# Side-chain changes in a minibinder for a Termititenax putative acetyltransferase

The surface covered by the binder spans a helix, neighboring strands and several loops of a putative acetyltransferase from Termititenax. It mixes leucines and valines with charged and polar side chains. The binder is a 94-residue miniprotein. All structures and binding effects described here were inferred by computation, not observed.

Target sequence: MHKIITINNCTAGRVEYTIAADELQILDVYVQPEYRRQGLAENALRELFGENPRLNNAYLEVRVSNQAALNLYLKLGFTKTGLRKNYYSTPVEDAVLLRKELTRVV

Starting binder sequence: SEEAREFYERLLELIDELREELLEELKDDPEKYQNAESLFDFMEDYVEELMEDPDEEGPSPEERAAYLLDLYYYYKNGYDYDDAYYDDRGKKKR

Here is the predicted structure of the unmutated complex.
């Protein structure tokens, strides 16, 4: 599933995700270089959560070296729930597992 | 190894010092203060997990410490709303 990130009717990026059993898996978040540092990814993720009011949690995996992504997710209230040592290749690197508890609407 | 555990123990001490210093700088900005707390909680949890099961394969303890210090300086230099992710290399598809 995809959520397109737009600004002034221009495509600025996307969020790739899946939903199963009211659990959100964030697979990828991308913003084009010229649209970065404007809060577009943060806003898109908050919109995605609001558009899916039955969600219990959001989950993702991220390279430990990805400072921009980690900073964003920690700011959004994600917390570390696990570590997969040496999960990525080229280069070999840990994956950090993050989870955010979402406000559920019954 | 015992050497890796000792390295991570010293790294935790450094992280505690950085936490105290940065939180004092941010005491009058509640939002940045809370975000910094989340950052340090993450860093400590990551190091503590490595100390419980030190990995002899893959990145060295020094390389893992560098990731955390890079994250710290990224935050400290004001990258609060940067792009999350634009590098798809190494991310596994199912």
């Amino acid at each position: 599933m995809h959520k397109i990130i737009t600004i002034n009717n221009c495509t600025a990026g996307r969020v790739e995700y899946t939903i199963a059993a009211d659990e959100l898996q964030i697979l990828d978040v991308y913003v084009q270089p010229e649209y970065r540092r404007q809060g577009l990814a943060e806003n898109a993720l908050r919109e995605l959560f609001g558009e899916n009011p039955r969600l219990n949690n959001a989950y993702l995996e991220v390279r430990v070296s990805n400072q921009a992504a980690l900073n964003l997710y920690l700011k959004l209230g994600f917390t570390k729930t696990g570590l997969r040592k040496n999960y990525y290749s080229t280069p070999v690197e840990d994956a950090v597992l993050l989870r955010k508890e979402l406000t559920r609407v019954v | 190894s015992e050497e890796a555990r000792e390295f991570y123990e010293r790294l935790l001490e450094l992280i505690d010092e950085l936490r105290e210093e940065l939180l004092e700088e941010l005491k009058d900005d509640p939002e940045k203060y809370q975000n910094a707390e989340s950052l340090f909680d993450f860093m400590e949890d990551y190091v503590e997990e490595l100390m419980e099961d030190p990995d002899e394969e893959g990145p060295s303890p020094e390389e893992r410490a560098a990731y955390l210090l890079d994250l710290y300086y990224y935050y400290k230099n004001g990258y609060d709303y940067d792009d999350a992710y634009y590098d798809d290399r190494g991310k596994k598809k199912r």

Each mutant was compared with the parent sequence, the best design up to that point. Residues belong to the binder unless assigned to the target.

1. F42→Y + K91→N + R94→Q was strongly disfavored by the calculation. In the parent, F42 of helix 2 lay against target L70, L74, K80 and V96, while the two tail residues made little or no contact. A hydroxyl may suit that largely nonpolar patch poorly, but the mutant could not be placed reliably, leaving the cause uncertain.

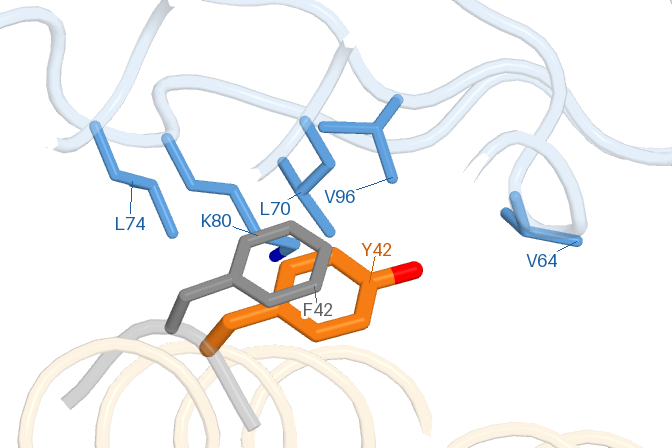
F42→Y near target L70, L74, K80 and V96, with the old side chain gray, the new one orange and target residues blue. In every panel, a dashed line is a polar contact in that particular model; the text follows the consensus of the predictions, so the two can differ.

2. S38→A + E49→D + Y75→F + D88→N was predicted to bind more tightly and became the parent sequence. The shorter D49 kept the salt bridge to target K80 and the contact with target L83. F75 settled against target N71, which the tyrosine had only grazed, while A38 and N88 made light contacts. No single change could be credited.

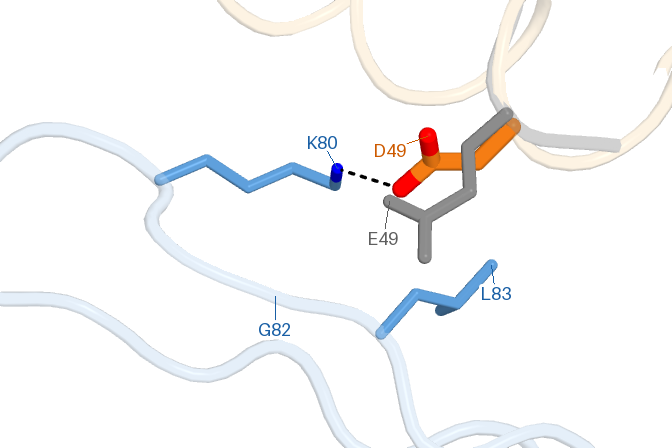
E49→D beside target K80, G82 and L83.

3. L50→Q + Y86→N + D87→G was predicted to be very harmful. In the tail, N86 gained hydrogen bonds to target V29 and Y73, and G87 remained peripheral. In helix 2, however, Q50 lost the leucine's packing against target K85, and Y46 lost its hydrogen bond to target D94. Loosening here may have outweighed the new bonds.

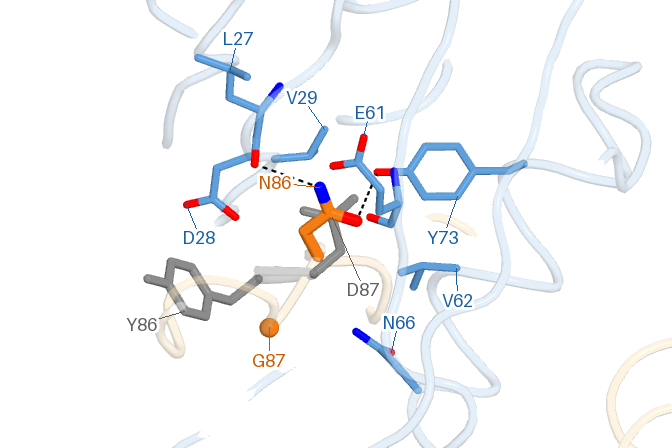
Y86→N + D87→G near target D28, V29 and Y73.

4. Y46→I + A84→F + Y85→L was inferior by the score. Y46 had contacted target V64, K80, L83 and D94, hydrogen-bonding to the last. Isoleucine, shorter and without a hydroxyl, retained only target K80. Both tail positions also lost packing, so the cost could have been shared.

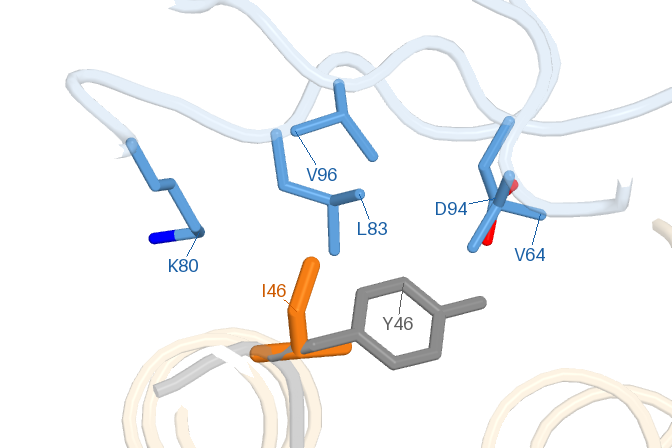
Y46→I among target V64, K80, L83 and D94.

5. D45→E + Y46→F + K93→F was predicted to bind much more weakly. F46 still met target K80 and L83 but lost target V64 and the hydrogen bond to target D94, suggesting that a ring alone was insufficient. E45 also gave up the salt bridge to target K80. F93 gained packing against target Y87, evidently without compensating.

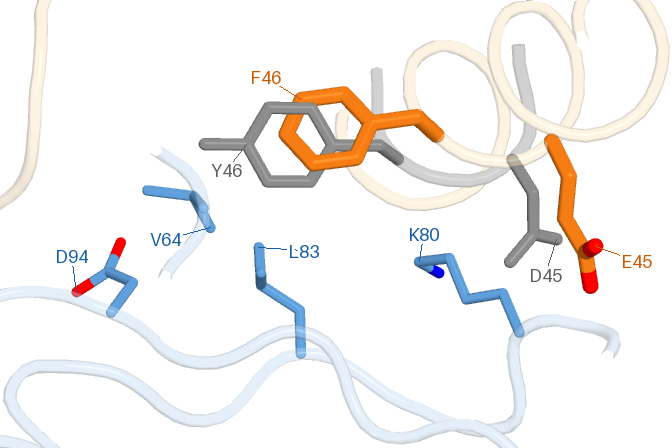
Y46→F + D45→E near target V64, K80, L83 and D94.

6. F42→E + Y81→F + K91→Y was computed to be highly unfavorable. The binder adopted a different pose, with E42 pairing with target R84, F81 resting on target L74 and Y91 making only glancing contacts. Placing a charge at position 42 plausibly drove it off the nonpolar patch.

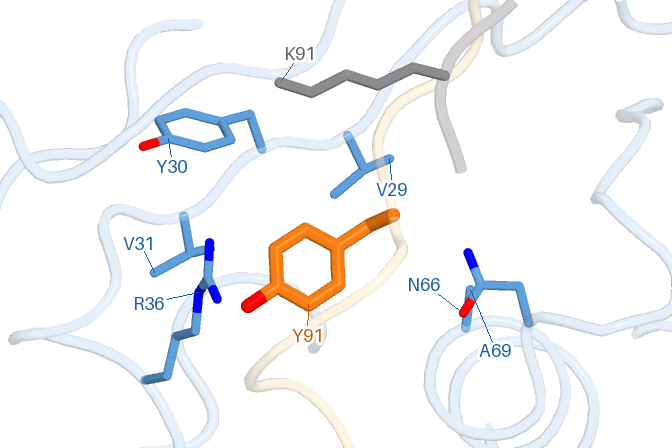
K91→Y near target V29, Y30 and N66, with the old binder laid onto the new pose.

7. D87→S + R89→K + K91→E was favored by the calculation and became the parent sequence. S87 hydrogen-bonded to target D28, an acid that aspartate would tend to repel. K89 traded a backbone hydrogen bond to target R63 for a salt bridge to target E16 and packing on target D28, despite approaching the positive target R14. E91 touched only lightly. Better charge matching in the tail was a likely explanation.

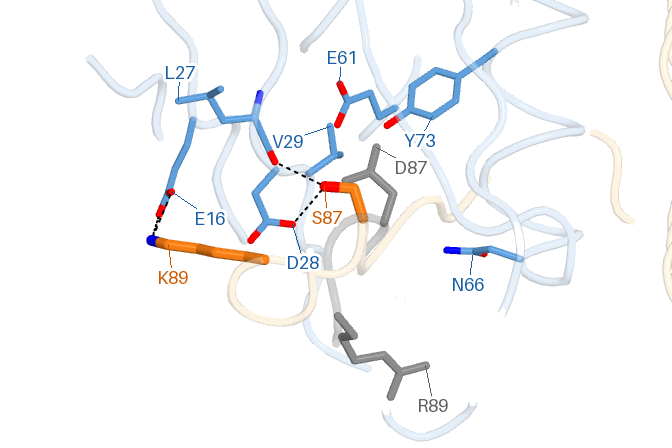
D87→S + R89→K near target E16 and D28.

8. Y67→A + Y81→D + A84→G was predicted to be helpful and was carried forward as the parent sequence. In helix 3, A67 gave up the tyrosine's packing against target V64, S65 and E93. D81 made no lasting contact, and G84 lost packing against target A69. These losses did not explain the improvement.

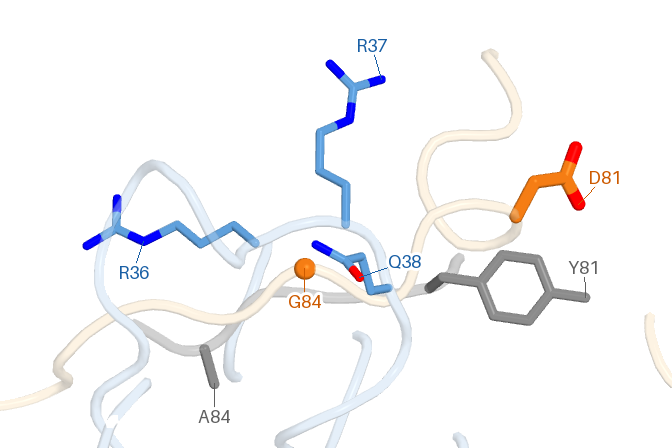
A84→G + Y81→D near target R36, R37 and Q38, with the old binder laid onto the new pose.

9. D45→E + Y79→G + Y85→D was predicted to be harmless, but without a gain the parent was kept. E45 again lost the salt bridge to target K80, which suggested that this loss alone had not caused the decline in mutant 5. The backbone of G79 hydrogen-bonded to target N71, and position 85 remained marginal.

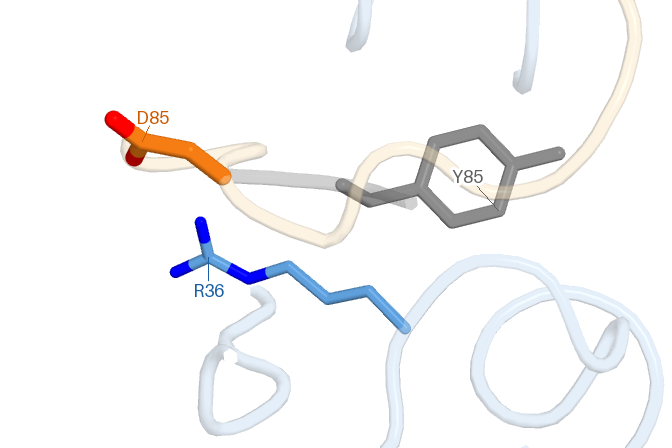
Y85→D near target R36, with the old binder laid onto the new pose.

10. A38→P + L50→Q + F75→M + D80→T was far inferior by the score. Q50 only brushed target L83 and K85, where leucine had packed, and Y46 lost packing as well. This echoed mutant 3, although proline could also have distorted helix 2. Positions 75 and 80 had little contact before or after.

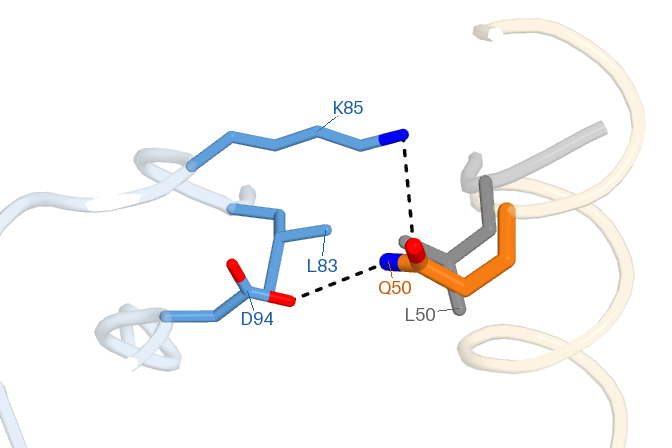
L50→Q beside target L83, K85 and D94.

11. D16→E + E37→K + Y79→G was computed to be neutral, and the parent stayed. Positions 16 and 37, in helices 1 and 2, lay clear of the target in both designs. G79 lost only a faint contact with target R37, so little at the interface was altered.

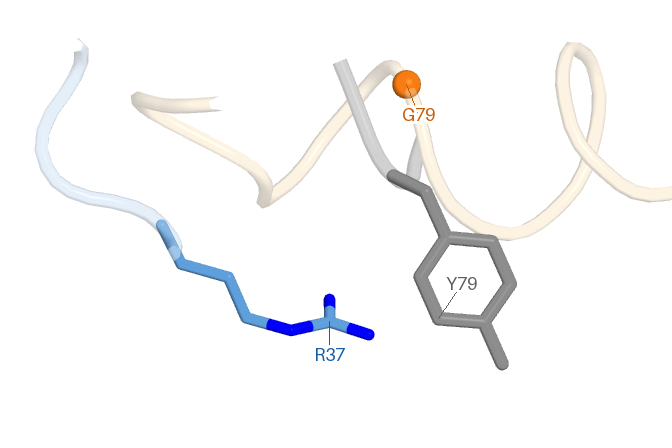
Y79→G near target R37.

12. D45→E + L69→F + Y79→G left predicted binding about the same and was not retained. Position 69 in helix 3 made no lasting contact with either side chain. As in mutant 9, E45 lost its salt bridge while the G79 backbone bonded to target N71, so the two effects were either small or offsetting.

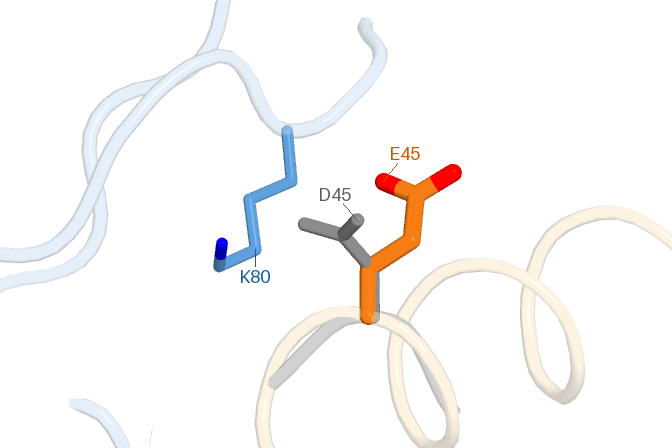
D45→E beside target K80.

13. D53→E + Y85→D + N88→D was neither favored nor disfavored by the calculation, so the parent stood. In the loop after helix 2, E53 lost the salt bridge to target K85 but kept the backbone hydrogen bond, which need not depend on side-chain length. D88 packed against target V62, and D85 stayed at the margin.

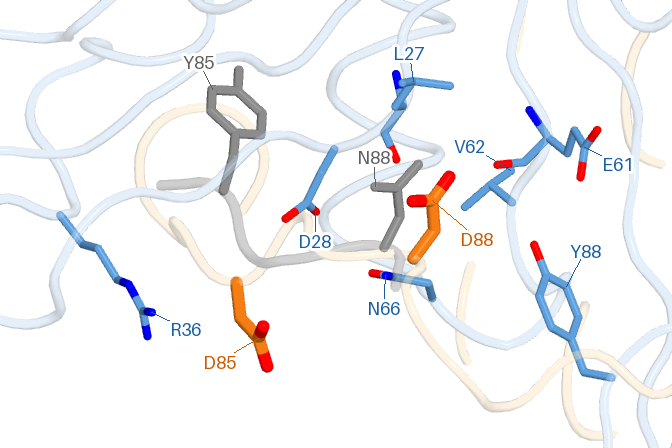
N88→D + Y85→D near target D28, R36 and V62.

14. F42→R + G58→H + Y85→L + Y86→N was predicted to be severely harmful. No reliable pose emerged, so new contacts could not be read. Y86 had packed against target A68, while G58 and Y85 had been peripheral. The loss of F42 was the leading suspect, since arginine brought a charge to a mostly nonpolar site beside target K80.

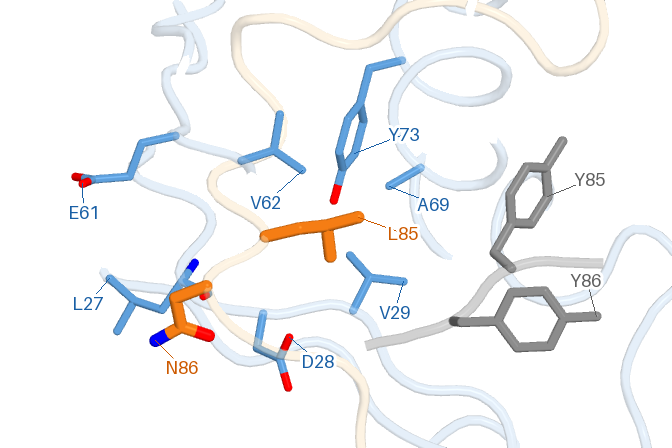
Y86→N + Y85→L near target D28, V29 and A69, with the mutant laid onto the earlier design's pose.

15. A38→W + Y46→L + D80→E + K93→E was predicted to bind far more weakly. W38 added packing against target L74, K75 and G77, and E80 remained marginal. L46, however, lost target V64, D94 and V96, and E93 lost the packing and backbone hydrogen bond with target Y87. Either loss could have contributed.

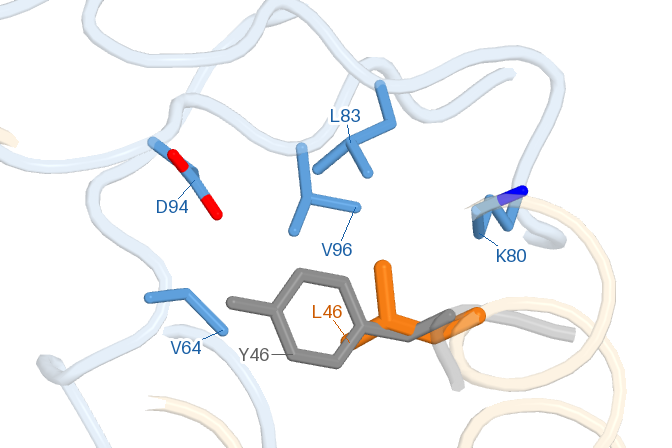
Y46→L among target V64, K80, L83, D94 and V96.

16. L39→I + L68→F + D83→E was computed to be unfavorable. All three positions touched the target lightly at most, before and after, though L50 lost its packing against target K85. The new shapes at 39 and 68 may have disturbed helices 2 and 3, but the contacts gave no clear cause.

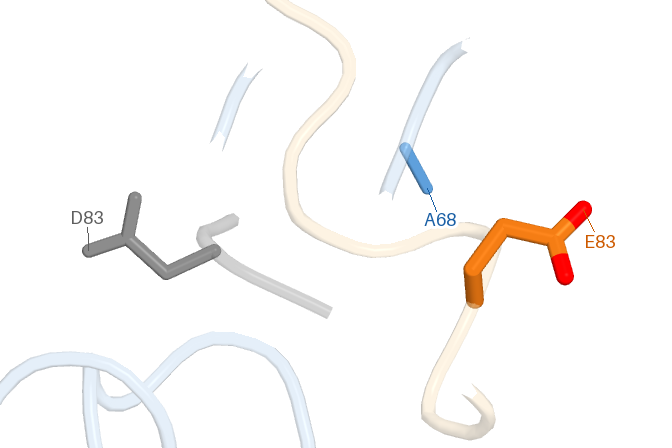
D83→E near target A68, with the old binder laid onto the new pose.

The best design was mutant 8, which combined its own changes with those of mutants 2 and 7. It was predicted to bind much more tightly than the starting binder, with a confidently modelled interface.

Final binder sequence: SEEAREFYERLLELIDELREELLEELKDDPEKYQNAEALFDFMEDYVEDLMEDPDEEGPSPEERAAALLDLYYYFKNGYDDDDGYYSNKGEKKR

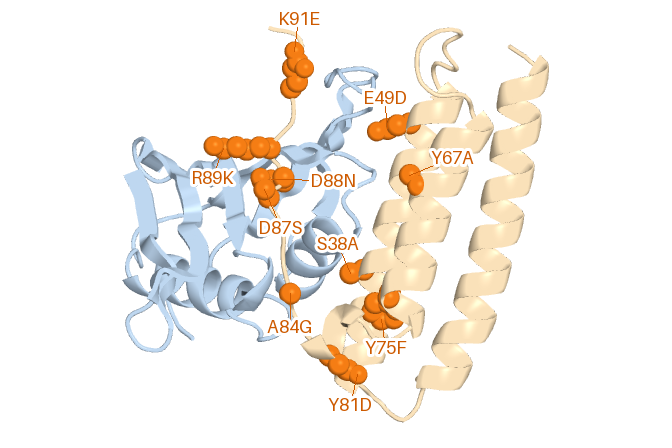
The final complex, with the target pale blue, the binder pale orange and side chains that differ from the start as orange spheres.

Against this target, the predictions favored three anchors on helix 2: phenylalanine at 42 over target L70, L74, V96 and L98; tyrosine at 46, reaching target V64 and hydrogen-bonding to target D94; and leucine at 50 against target L83 and K85. Every mutant that replaced one was disfavored, although none did so in isolation. Around them, the favored design placed aspartates at 45, 49 and 53 toward target K80 and K85, and R64 toward target D94, with L71 and Y74 covering the target helix near Q67.

In the tail, the calculation favored a small, neutral hydrogen-bonding residue at 87 for target D28 and a lysine at 89 for target E16. It tolerated glutamate at 45 and 53 and removal of the tyrosines at 67, 79, 81 and 85. The changes to avoid, by these predictions, were polar or charged replacements at 42 and 50 and any replacement at 46 that gave up the tyrosine's reach and hydroxyl.